Client: An aspartate sits in a loop at the heart of this site on small ribosomal subunit protein bS6, from a Deltaproteobacteria bacterium. My binder is an antibody Fv, with its heavy chain (HC) and light chain (LC) each numbered sequentially.

The target is: MQQYETLFVLHPEVPEAHVREIIERAKKLLEGMGAQVGQVHEWGLRDLAYPIQKLRRGNYVVIEYAATGEAVRELERTLRIADEVLRYISVRAAEVTRKVRPSRRKPVRPAAVADAPATVE

The starting design is: VH: EVKLVESGGGLVQPGGSLRLACATSGFNFENHRMSWVRQPPGKALEWLGFIRAEYKGGTTEYSASVKGRFTISRDNSQSSLYLQMNTLRAEDSATYYCARPGKWFSFYLDYWGQGTLVTVSA VL: DIVMTQSPSSLAVSAGEKVTMNCKSSQSLYFLGYQSNQLAWYQQKPGQSPKLLIYWASKRASGVPDRFTGSGSGTDFALTISSVQAEDLAVYYCKQDYFLSTFGGGTKLEIK

Predicted complex (target, then binder):
């Protein structure tokens, strides 16, 4: 079990109610794989560091959770195939039980792979 | 109103090539995956492949039956989907449909064109 | 490839009767990322393009009458028409979307 943060950026046309559905599906996925979901931060509509095919903005969400590496990979596979998701990145955080750290977030990069849904192997 | 209209079907000889088009209107084409399906006369539907939206990389996936022979492409400026069919065989004779997958966590085909007939015969 | 087997291949019933047709997949269609079974049903009336009826195994598409019900999970799925009407004359196809896509062979429904 390791501490993770996953940032994902949603298409600006995704309705607010659907954003909540995506977050709940991500939480259920993680919890179904034994993860402990922490805080969820909805950072809102923000400018992209650089555009994606004329898209200038995205809706930013961060999920904090403790999980196995397998759970992170399954979450990322789901985010990779979802049409709602422009970019995602997961980072392994130091154990955070003893302090809150300012984010040293990496620049958001779009996921390059857009595979059809696949089985867990 | 969502519309999908296929064109470009016709008679072609084995080994030949044909390019089908699907003109779309009534939705933001550039943000949608698009799919091709065919149906030989009197037979079942067969999924052929899809193309992703450009913001997801514009990449394609194909069924084994056509991979390497068929190419799906799109022109977002004209809201049009294409199917390039090469090395055609008699078993490729079918009505070809373009179809739009649903949006957001969706792969089911919620809109279909009327189809265009391709006949491959000597 | 995921193989989709539909049964029966055809059936004939009188108007007003209840019918159930089955669709079986060679592997589970439950996709964990969506918490949903990736199975859809399509209706194709004679001379027409297919029309979506059911998605995610049990959700009705817009405009589909309540008499159409999708059920099942994992590998076993069914489409039920609670009171068949004359306009339900069609071939019904299931399609999996778990890995790429595969249609079943179809079930032809005739009305006596």
């Amino acid at each position: 079990m390791q501490q993770y943060e996953t940032l994902f950026v949603l298409h600006p046309e995704v309705p607010e109610a659907h954003v909540r559905e995506i977050i709940e599906r991500a939480k259920k996925l993680l919890e179904g794989m034994g993860a402990q979901v922490g805080q969820v931060h909805e950072w809102g509509l923000r400018d992209l560091a650089y555009p994606i095919q004329k898209l200038r903005r995205g809706n930013y969400v961060v999920i904090e959770y403790a999980a196995t590496g397998e759970a992170v990979r399954e979450l990322e596979r789901t985010l990779r195939i979802a049409d709602e998701v422009l970019r995602y990145i997961s980072v392994r955080a130091a154990e955070v039980t003893r302090k809150v750290r300012p984010s040293r977030r990496k620049p958001v990069r779009p996921a390059a792979v857009a595979d059809a849904p696949a089985t867990v192997e | 109103e969502v519309k999908l209209v296929e064109s470009g079907g016709g008679l072609v000889q084995p080994g030949g090539s044909l390019r089908l088009a699907c003109a779309t209107s009534g939705f933001n084409f550039e943000n949608h995956r698009m799919s091709w399906v065919r149906q030989p006369p009197g037979k079942a539907l067969e999924w052929l492949g899809f193309i992703r939206a450009e913001y997801k990389g514009g990449t394609t996936e194909y069924s084994a039956s056509v991979k390497g022979r068929f190419t799906i492409s799109r022109d977002n400026s004209q809201s049009s989907l294409y199917l390039q069919m090469n090395t055609l065989r008699a078993e490729d004779s079918a009505t070809y449909y373009c179809a739009r997958p649903g949006k957001w966590f969706s792969f089911y085909l919620d809109y279909w064109g009327q189809g265009t007939l391709v006949t491959v015969s000597a | 490839d995921i193989v989709m087997t539909q049964s029966p291949s055809s059936l004939a019933v009188s108007a007003g009767e209840k019918v159930t047709m089955n669709c079986k997949s060679s592997q589970s269609l439950y996709f964990l990322g969506y918490q949903s079974n990736q199975l859809a049903w399509y209706q194709q009336k004679p001379g027409q393009s297919p029309k979506l009826l059911i998605y995610w195994a049990s959700k009705r598409a817009s405009g589909v009458p309540d008499r159409f019900t999708g059920s099942g999970s994992g590998t076993d799925f069914a489409l039920t028409i609670s009171s068949v009407q004359a306009e339900d004359l069609a071939v019904y196809y299931c399609k999996q979307d778990y890995f790429l896509s595969t249609f079943g062979g179809g079930t032809k429904l005739e009305i006596k």

Consultant: That is target Asp83, which forms a salt bridge with HC Arg33. The HC loops gather around it, while LC CDR1 lies against the neighbouring helices. All structures and binding effects here are computed predictions, with no laboratory measurement behind them. Each mutant is compared with the parent, the best design so far.

Client: Does HC Y55F favour binding or disfavour it?

Consultant: It is predicted to disfavour it strongly. In CDR2, HC Tyr55 rests against target His11, Leu55, Asp83 and Leu86 and hydrogen-bonds to the Asp83 backbone. Phenylalanine keeps the histidine and leucine contacts but loses Asp83, suggesting that the hydroxyl anchors the ring.

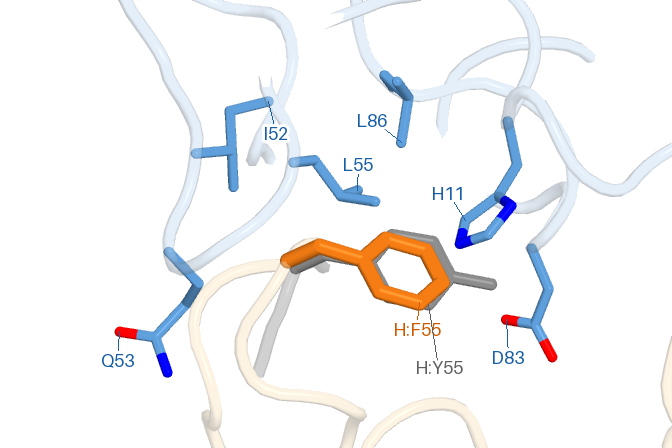
HC Y55F, with the old side chain gray, the new one orange, and target residues including His11, Leu55, Asp83 and Leu86 blue. Throughout, dashed lines are the polar contacts of just the one model drawn; the text goes by what most predictions agree on, which may be fewer bonds.

Client: After LC Q35R, does the binder attach better?

Consultant: No, it is expected to attach far less well. LC Gln35 hydrogen-bonds to the backbone of target Arg25 and leans on Lys28. Arginine may be repelled by those positive neighbours, though the mutant cannot be placed reliably.

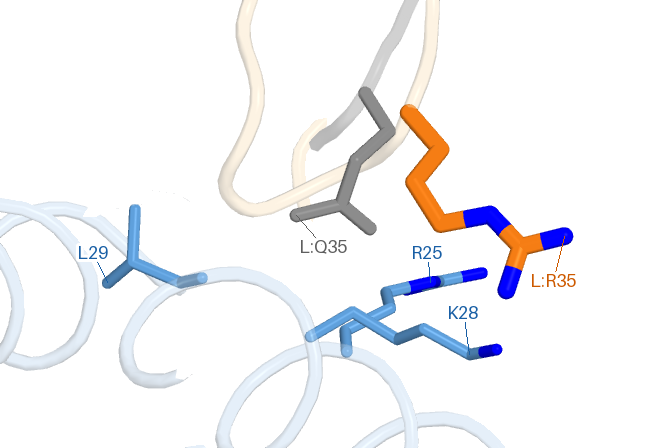
LC Q35R beside target Arg25, Lys28 and Leu29.

Client: Does HC Y55N give the target a stronger partner?

Consultant: No, a much weaker one is predicted, and its binding position is uncertain. Asparagine can form hydrogen bonds, but is probably too short to reach the target Asp83 backbone or cover the leucines as tyrosine does.

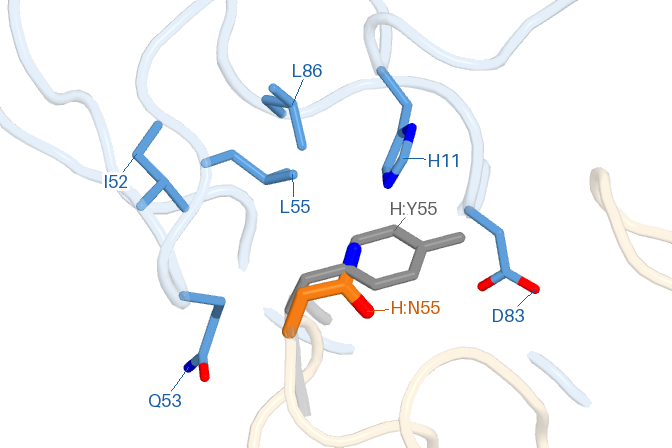
HC Y55N with target His11, Leu55, Asp83 and Leu86.

Client: Tell me whether HC R33V gains or loses affinity.

Consultant: It loses predicted affinity. Valine at this CDR1 position gives up the salt bridge to target Asp83 and finds no lasting contact. The backbones of HC Trp104 and Phe105 gain hydrogen bonds to Asp83, while HC Phe105 loses its bond to target Glu84. That rearrangement apparently cannot replace the charge pair.

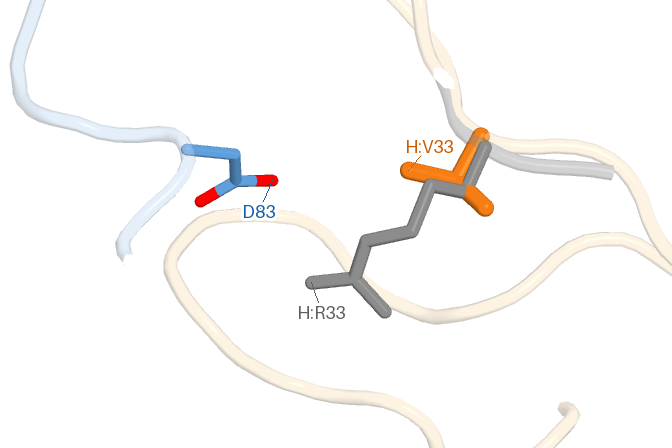
HC R33V beside target Asp83.

Client: I need a binder at least as good as the parent. Does HC R52W clear that bar?

Consultant: Yes, it is predicted to surpass it. HC Arg52 in CDR2 has no stable contact, whereas tryptophan lies against target Ile81 and Pro117, and the binder shifts. Covering hydrophobic surface with a broad ring plausibly helps. This mutant becomes the parent.

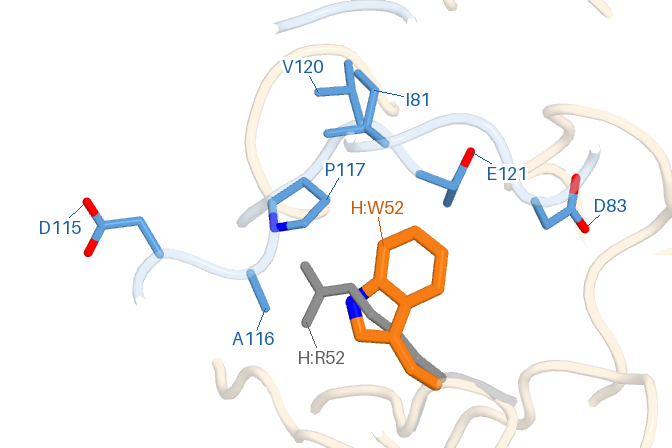
HC R52W with target residues including Ile81, Asp83 and Pro117.

Client: Does LC L32K favour binding or disfavour it?

Consultant: It favours it in the predictions, and is carried forward. Leucine sits against target Leu29 and Met33, while lysine only grazes Leu29 and Glu74. HC Trp52 also loses target Pro117. A positive charge near Glu74 may help, but no salt bridge appears, so the contacts leave the gain largely unexplained.

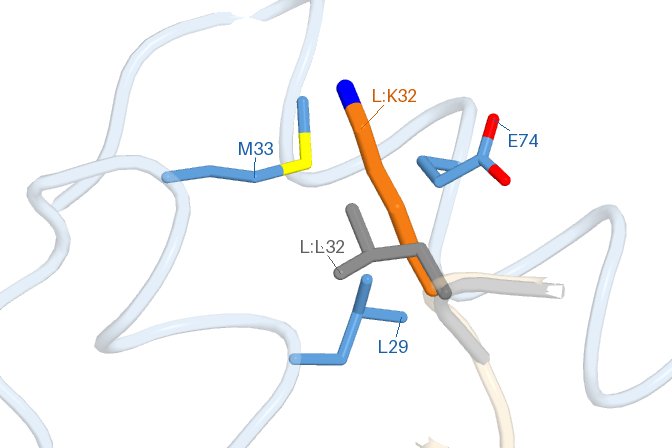
LC L32K near target Leu29, Met33 and Glu74.

Client: Does the binder attach better after HC P101G?

Consultant: No, modelled binding is about as before. Neither residue at this CDR3 position holds the target, and the extra flexibility of glycine seems to make little difference. The parent keeps proline.

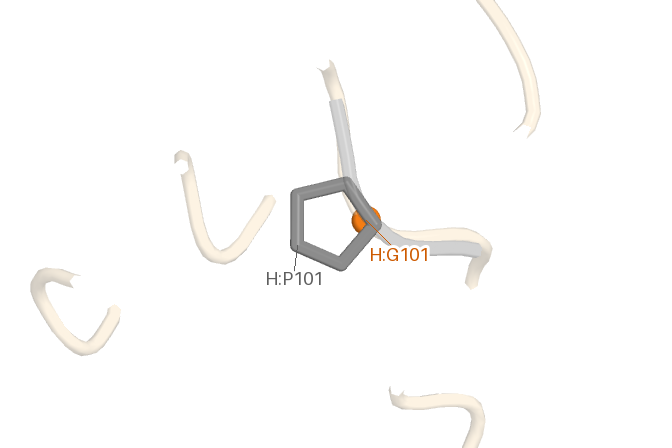
HC P101G, with the old binder laid onto the new pose and no target residue close enough to draw.

Client: Would HC D110A make a stronger partner than the parent?

Consultant: Yes, a stronger one is predicted. Neither aspartate nor alanine at this CDR3 position has a steady hold on the target, but HC Asn31 gains a hydrogen bond to target His11. The benefit may be indirect, through loop shape or the removal of a negative charge. The change joins the parent.

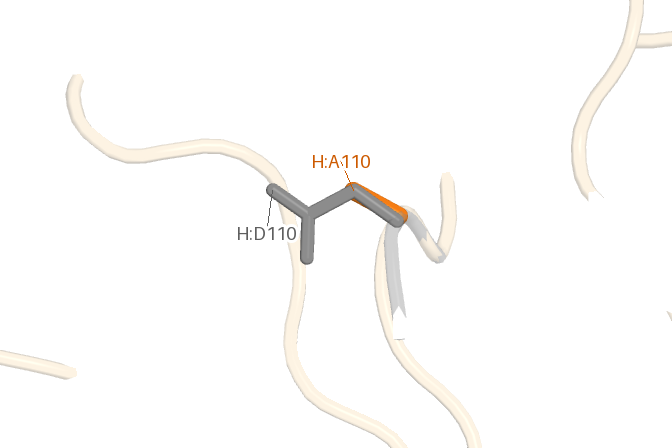
HC D110A, with no target residue near enough to show.

Client: Does LC G33D gain or lose affinity?

Consultant: It loses a great deal of computed affinity. Glycine just brushes target Arg25, Leu29 and Thr78. Aspartate contacts Thr78 and forms a salt bridge with Arg77, but also approaches the target's negative Glu74. Meanwhile, LC Gln35 loses its hold on target Arg25 and Lys28. Repulsion and a disturbed loop probably outweigh the new bridge.

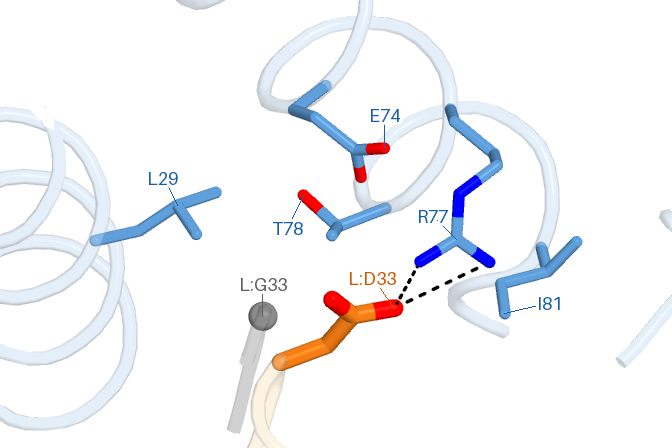
LC G33D with target residues including Glu74, Arg77 and Thr78.

Client: Is HC F105H at least as good as the parent?

Consultant: Yes, it is predicted to match it, though phenylalanine stays. In CDR3, HC Phe105 covers target Ile81 and Ala82, and its backbone hydrogen-bonds to Glu84. Histidine merely skims target Asp83. The contacts do not explain why losing so much costs so little.

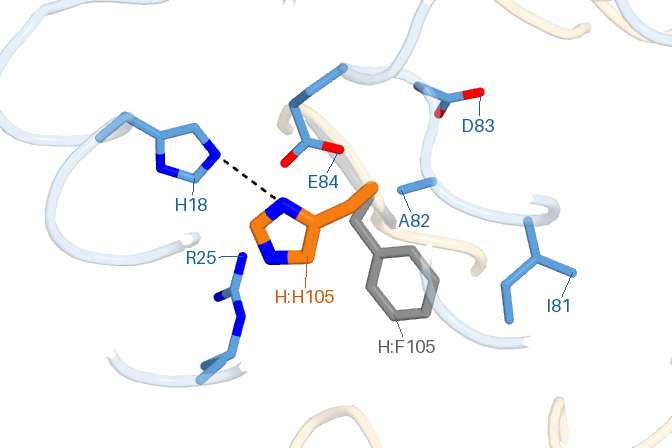
HC F105H with target Ile81, Ala82, Asp83 and Glu84.

Client: Is HC G57L favourable or unfavourable for binding?

Consultant: Unfavourable, as modelled. Neither residue at this CDR2 position makes a persistent contact, but the backbone bond from HC Phe105 to target Glu84 disappears. Glycine may allow a loop shape that leucine resists, although the contacts do not establish that.

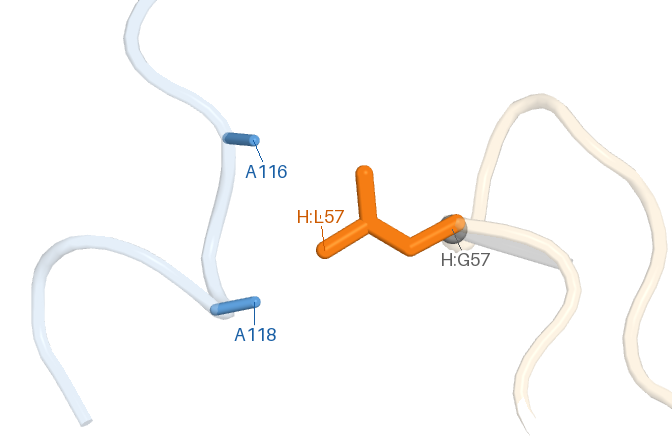
HC G57L near target Ala116 and Ala118.

Client: With HC R33E, does the binder attach better than before?

Consultant: No, it is predicted to attach far less well, and no dependable bound arrangement emerges. The arginine that pairs with target Asp83 becomes a negative residue, so attraction presumably turns into repulsion.

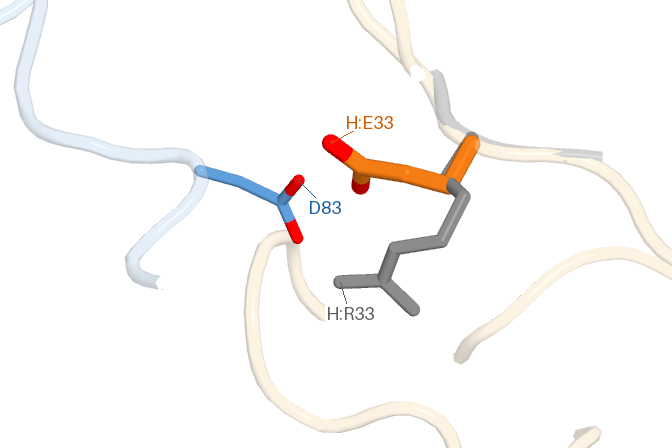
HC R33E laid onto the earlier design's pose, beside target Asp83.

Client: Does the target get a stronger partner from HC Y55T?

Consultant: No, a far weaker one, by prediction. Threonine touches target Ile52 and Leu86 but lacks tyrosine's contacts with His11, Leu55 and Asp83. HC Asn31 and Trp104 also lose target Glu13, and the tryptophan loses His18. New contacts from HC Arg33 to the target Ile81 backbone and from HC Phe105 to His18 apparently cannot make up for this.

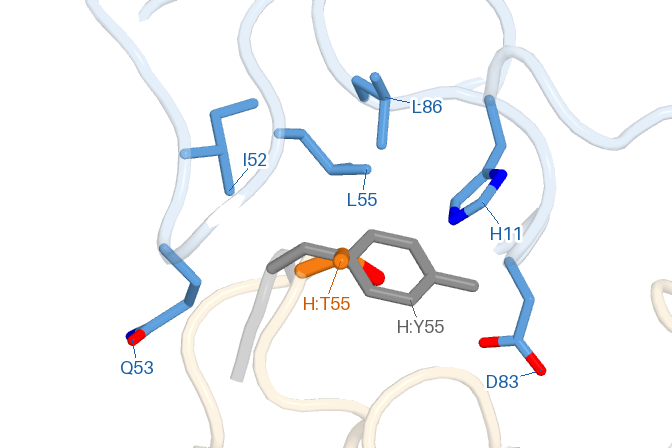
HC Y55T with target His11, Ile52, Leu55, Asp83 and Leu86.

Client: Tell me whether affinity rises or falls with HC Y55D.

Consultant: Predicted affinity falls sharply. Of tyrosine's target contacts, aspartate retains only Leu86. The binder moves, separating HC Glu54 from target Gln53 and HC Trp104 from target Glu13. A short acid seems poorly suited to a partly hydrophobic pocket beside Asp83.

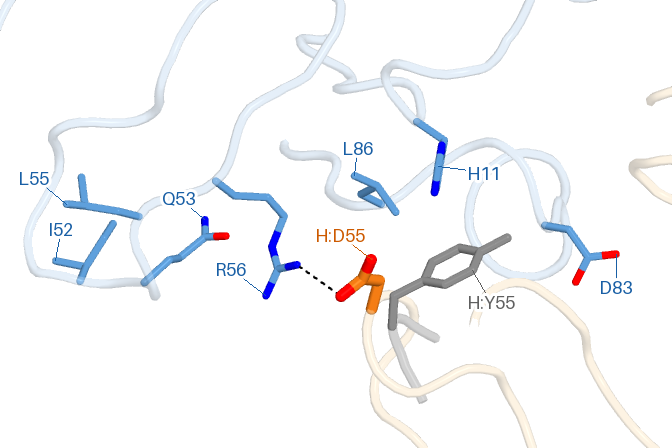
HC Y55D with target residues including Gln53, Asp83 and Leu86.

Client: Does HC R33Y reach the bar set by the parent?

Consultant: No, it is expected to fall far short. The salt bridge to target Asp83 goes, and tyrosine finds no stable partner. The binder shifts, and HC Asn31 loses its bond to target His11. Alongside valine and glutamate, this suggests that the position needs arginine's charge and reach, which bulk cannot replace.

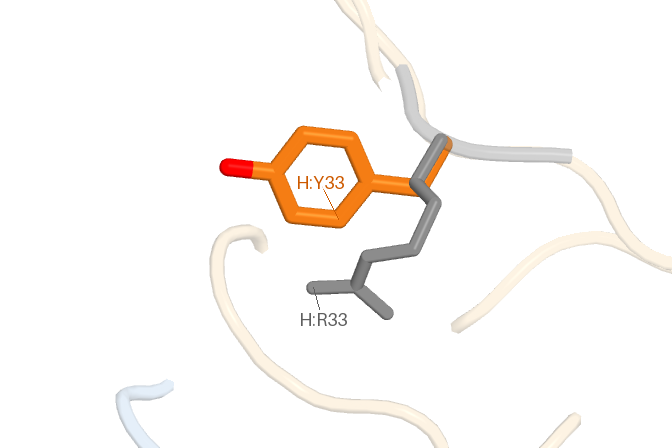
HC R33Y, with the old binder laid onto the new pose and no target residue within drawing range.

Client: Does LC G33L favour binding or disfavour it?

Consultant: It strongly disfavours predicted binding. Leucine presses on target Arg25 and Thr78, which glycine only brushes. LC Lys32 settles against target Leu29, and the HC Phe105 backbone bonds to target Asp83. However, LC Tyr34 loses target Thr78, and LC Gln35 loses its bond to the Arg25 backbone. Aspartate breaks that same bond, so a side chain here probably displaces the loop.

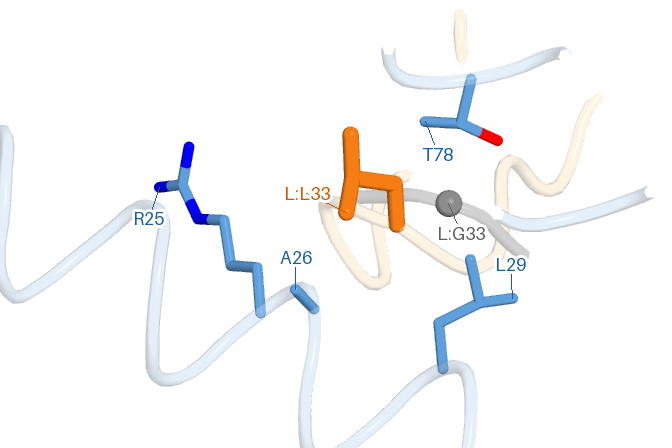
LC G33L beside target Arg25, Ala26, Leu29 and Thr78.

Client: After HC K56S, does the binder attach better?

Consultant: No, computed binding is much weaker. From CDR2, HC Lys56 hydrogen-bonds to the backbone of target Arg80, Ala82 and Val85. The mutant's placement is unresolved, but short, neutral serine is unlikely to bridge those carbonyls as lysine does.

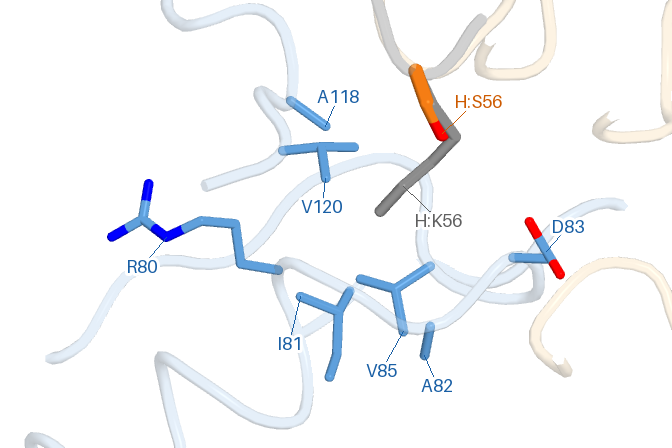
HC K56S laid onto the earlier design's pose, with target Arg80, Ala82 and Val85.

Client: Which design is best overall?

Consultant: HC R52W + LC L32K + HC D110A. It is predicted to bind far better than the start, with a confidently modelled interface.

Its sequence is: VH: EVKLVESGGGLVQPGGSLRLACATSGFNFENHRMSWVRQPPGKALEWLGFIWAEYKGGTTEYSASVKGRFTISRDNSQSSLYLQMNTLRAEDSATYYCARPGKWFSFYLAYWGQGTLVTVSA VL: DIVMTQSPSSLAVSAGEKVTMNCKSSQSLYFKGYQSNQLAWYQQKPGQSPKLLIYWASKRASGVPDRFTGSGSGTDFALTISSVQAEDLAVYYCKQDYFLSTFGGGTKLEIK

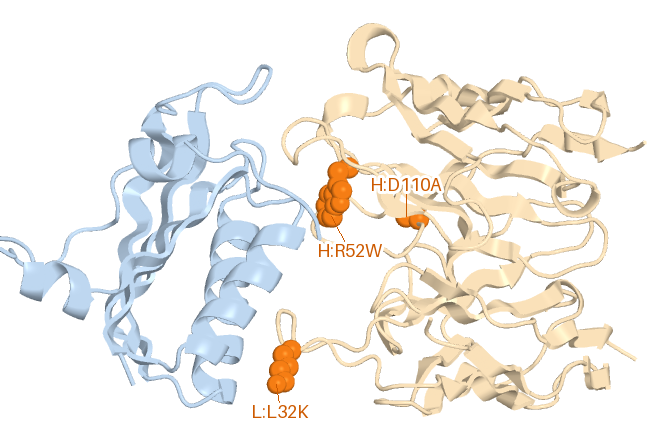
The whole final complex, with the target pale blue, the binder pale orange, and side chains that differ from the start as orange spheres.

Client: What does this target want from a binder?

Consultant: The predictions favour a precise grip on the target's Asp83 loop: HC Arg33 for the salt bridge, HC Tyr55 for both ring and hydroxyl, and HC Lys56 for a long, positive reach to the backbone. HC Trp104 also packs broadly there, though no mutant tests it. Against the helices, they favour neutral, hydrogen-bonding LC Gln35, with tiny LC Gly33 leaving it room.

They also prefer HC Trp52 over target Ile81 and, for less clear reasons, LC Lys32 and HC Ala110. HC positions 101 and 105 tolerate the changes tried. They argue against shortening the anchors, putting like charges together, or enlarging LC Gly33 or HC Gly57. A new contact appears to be a poor trade when it unseats an existing anchor.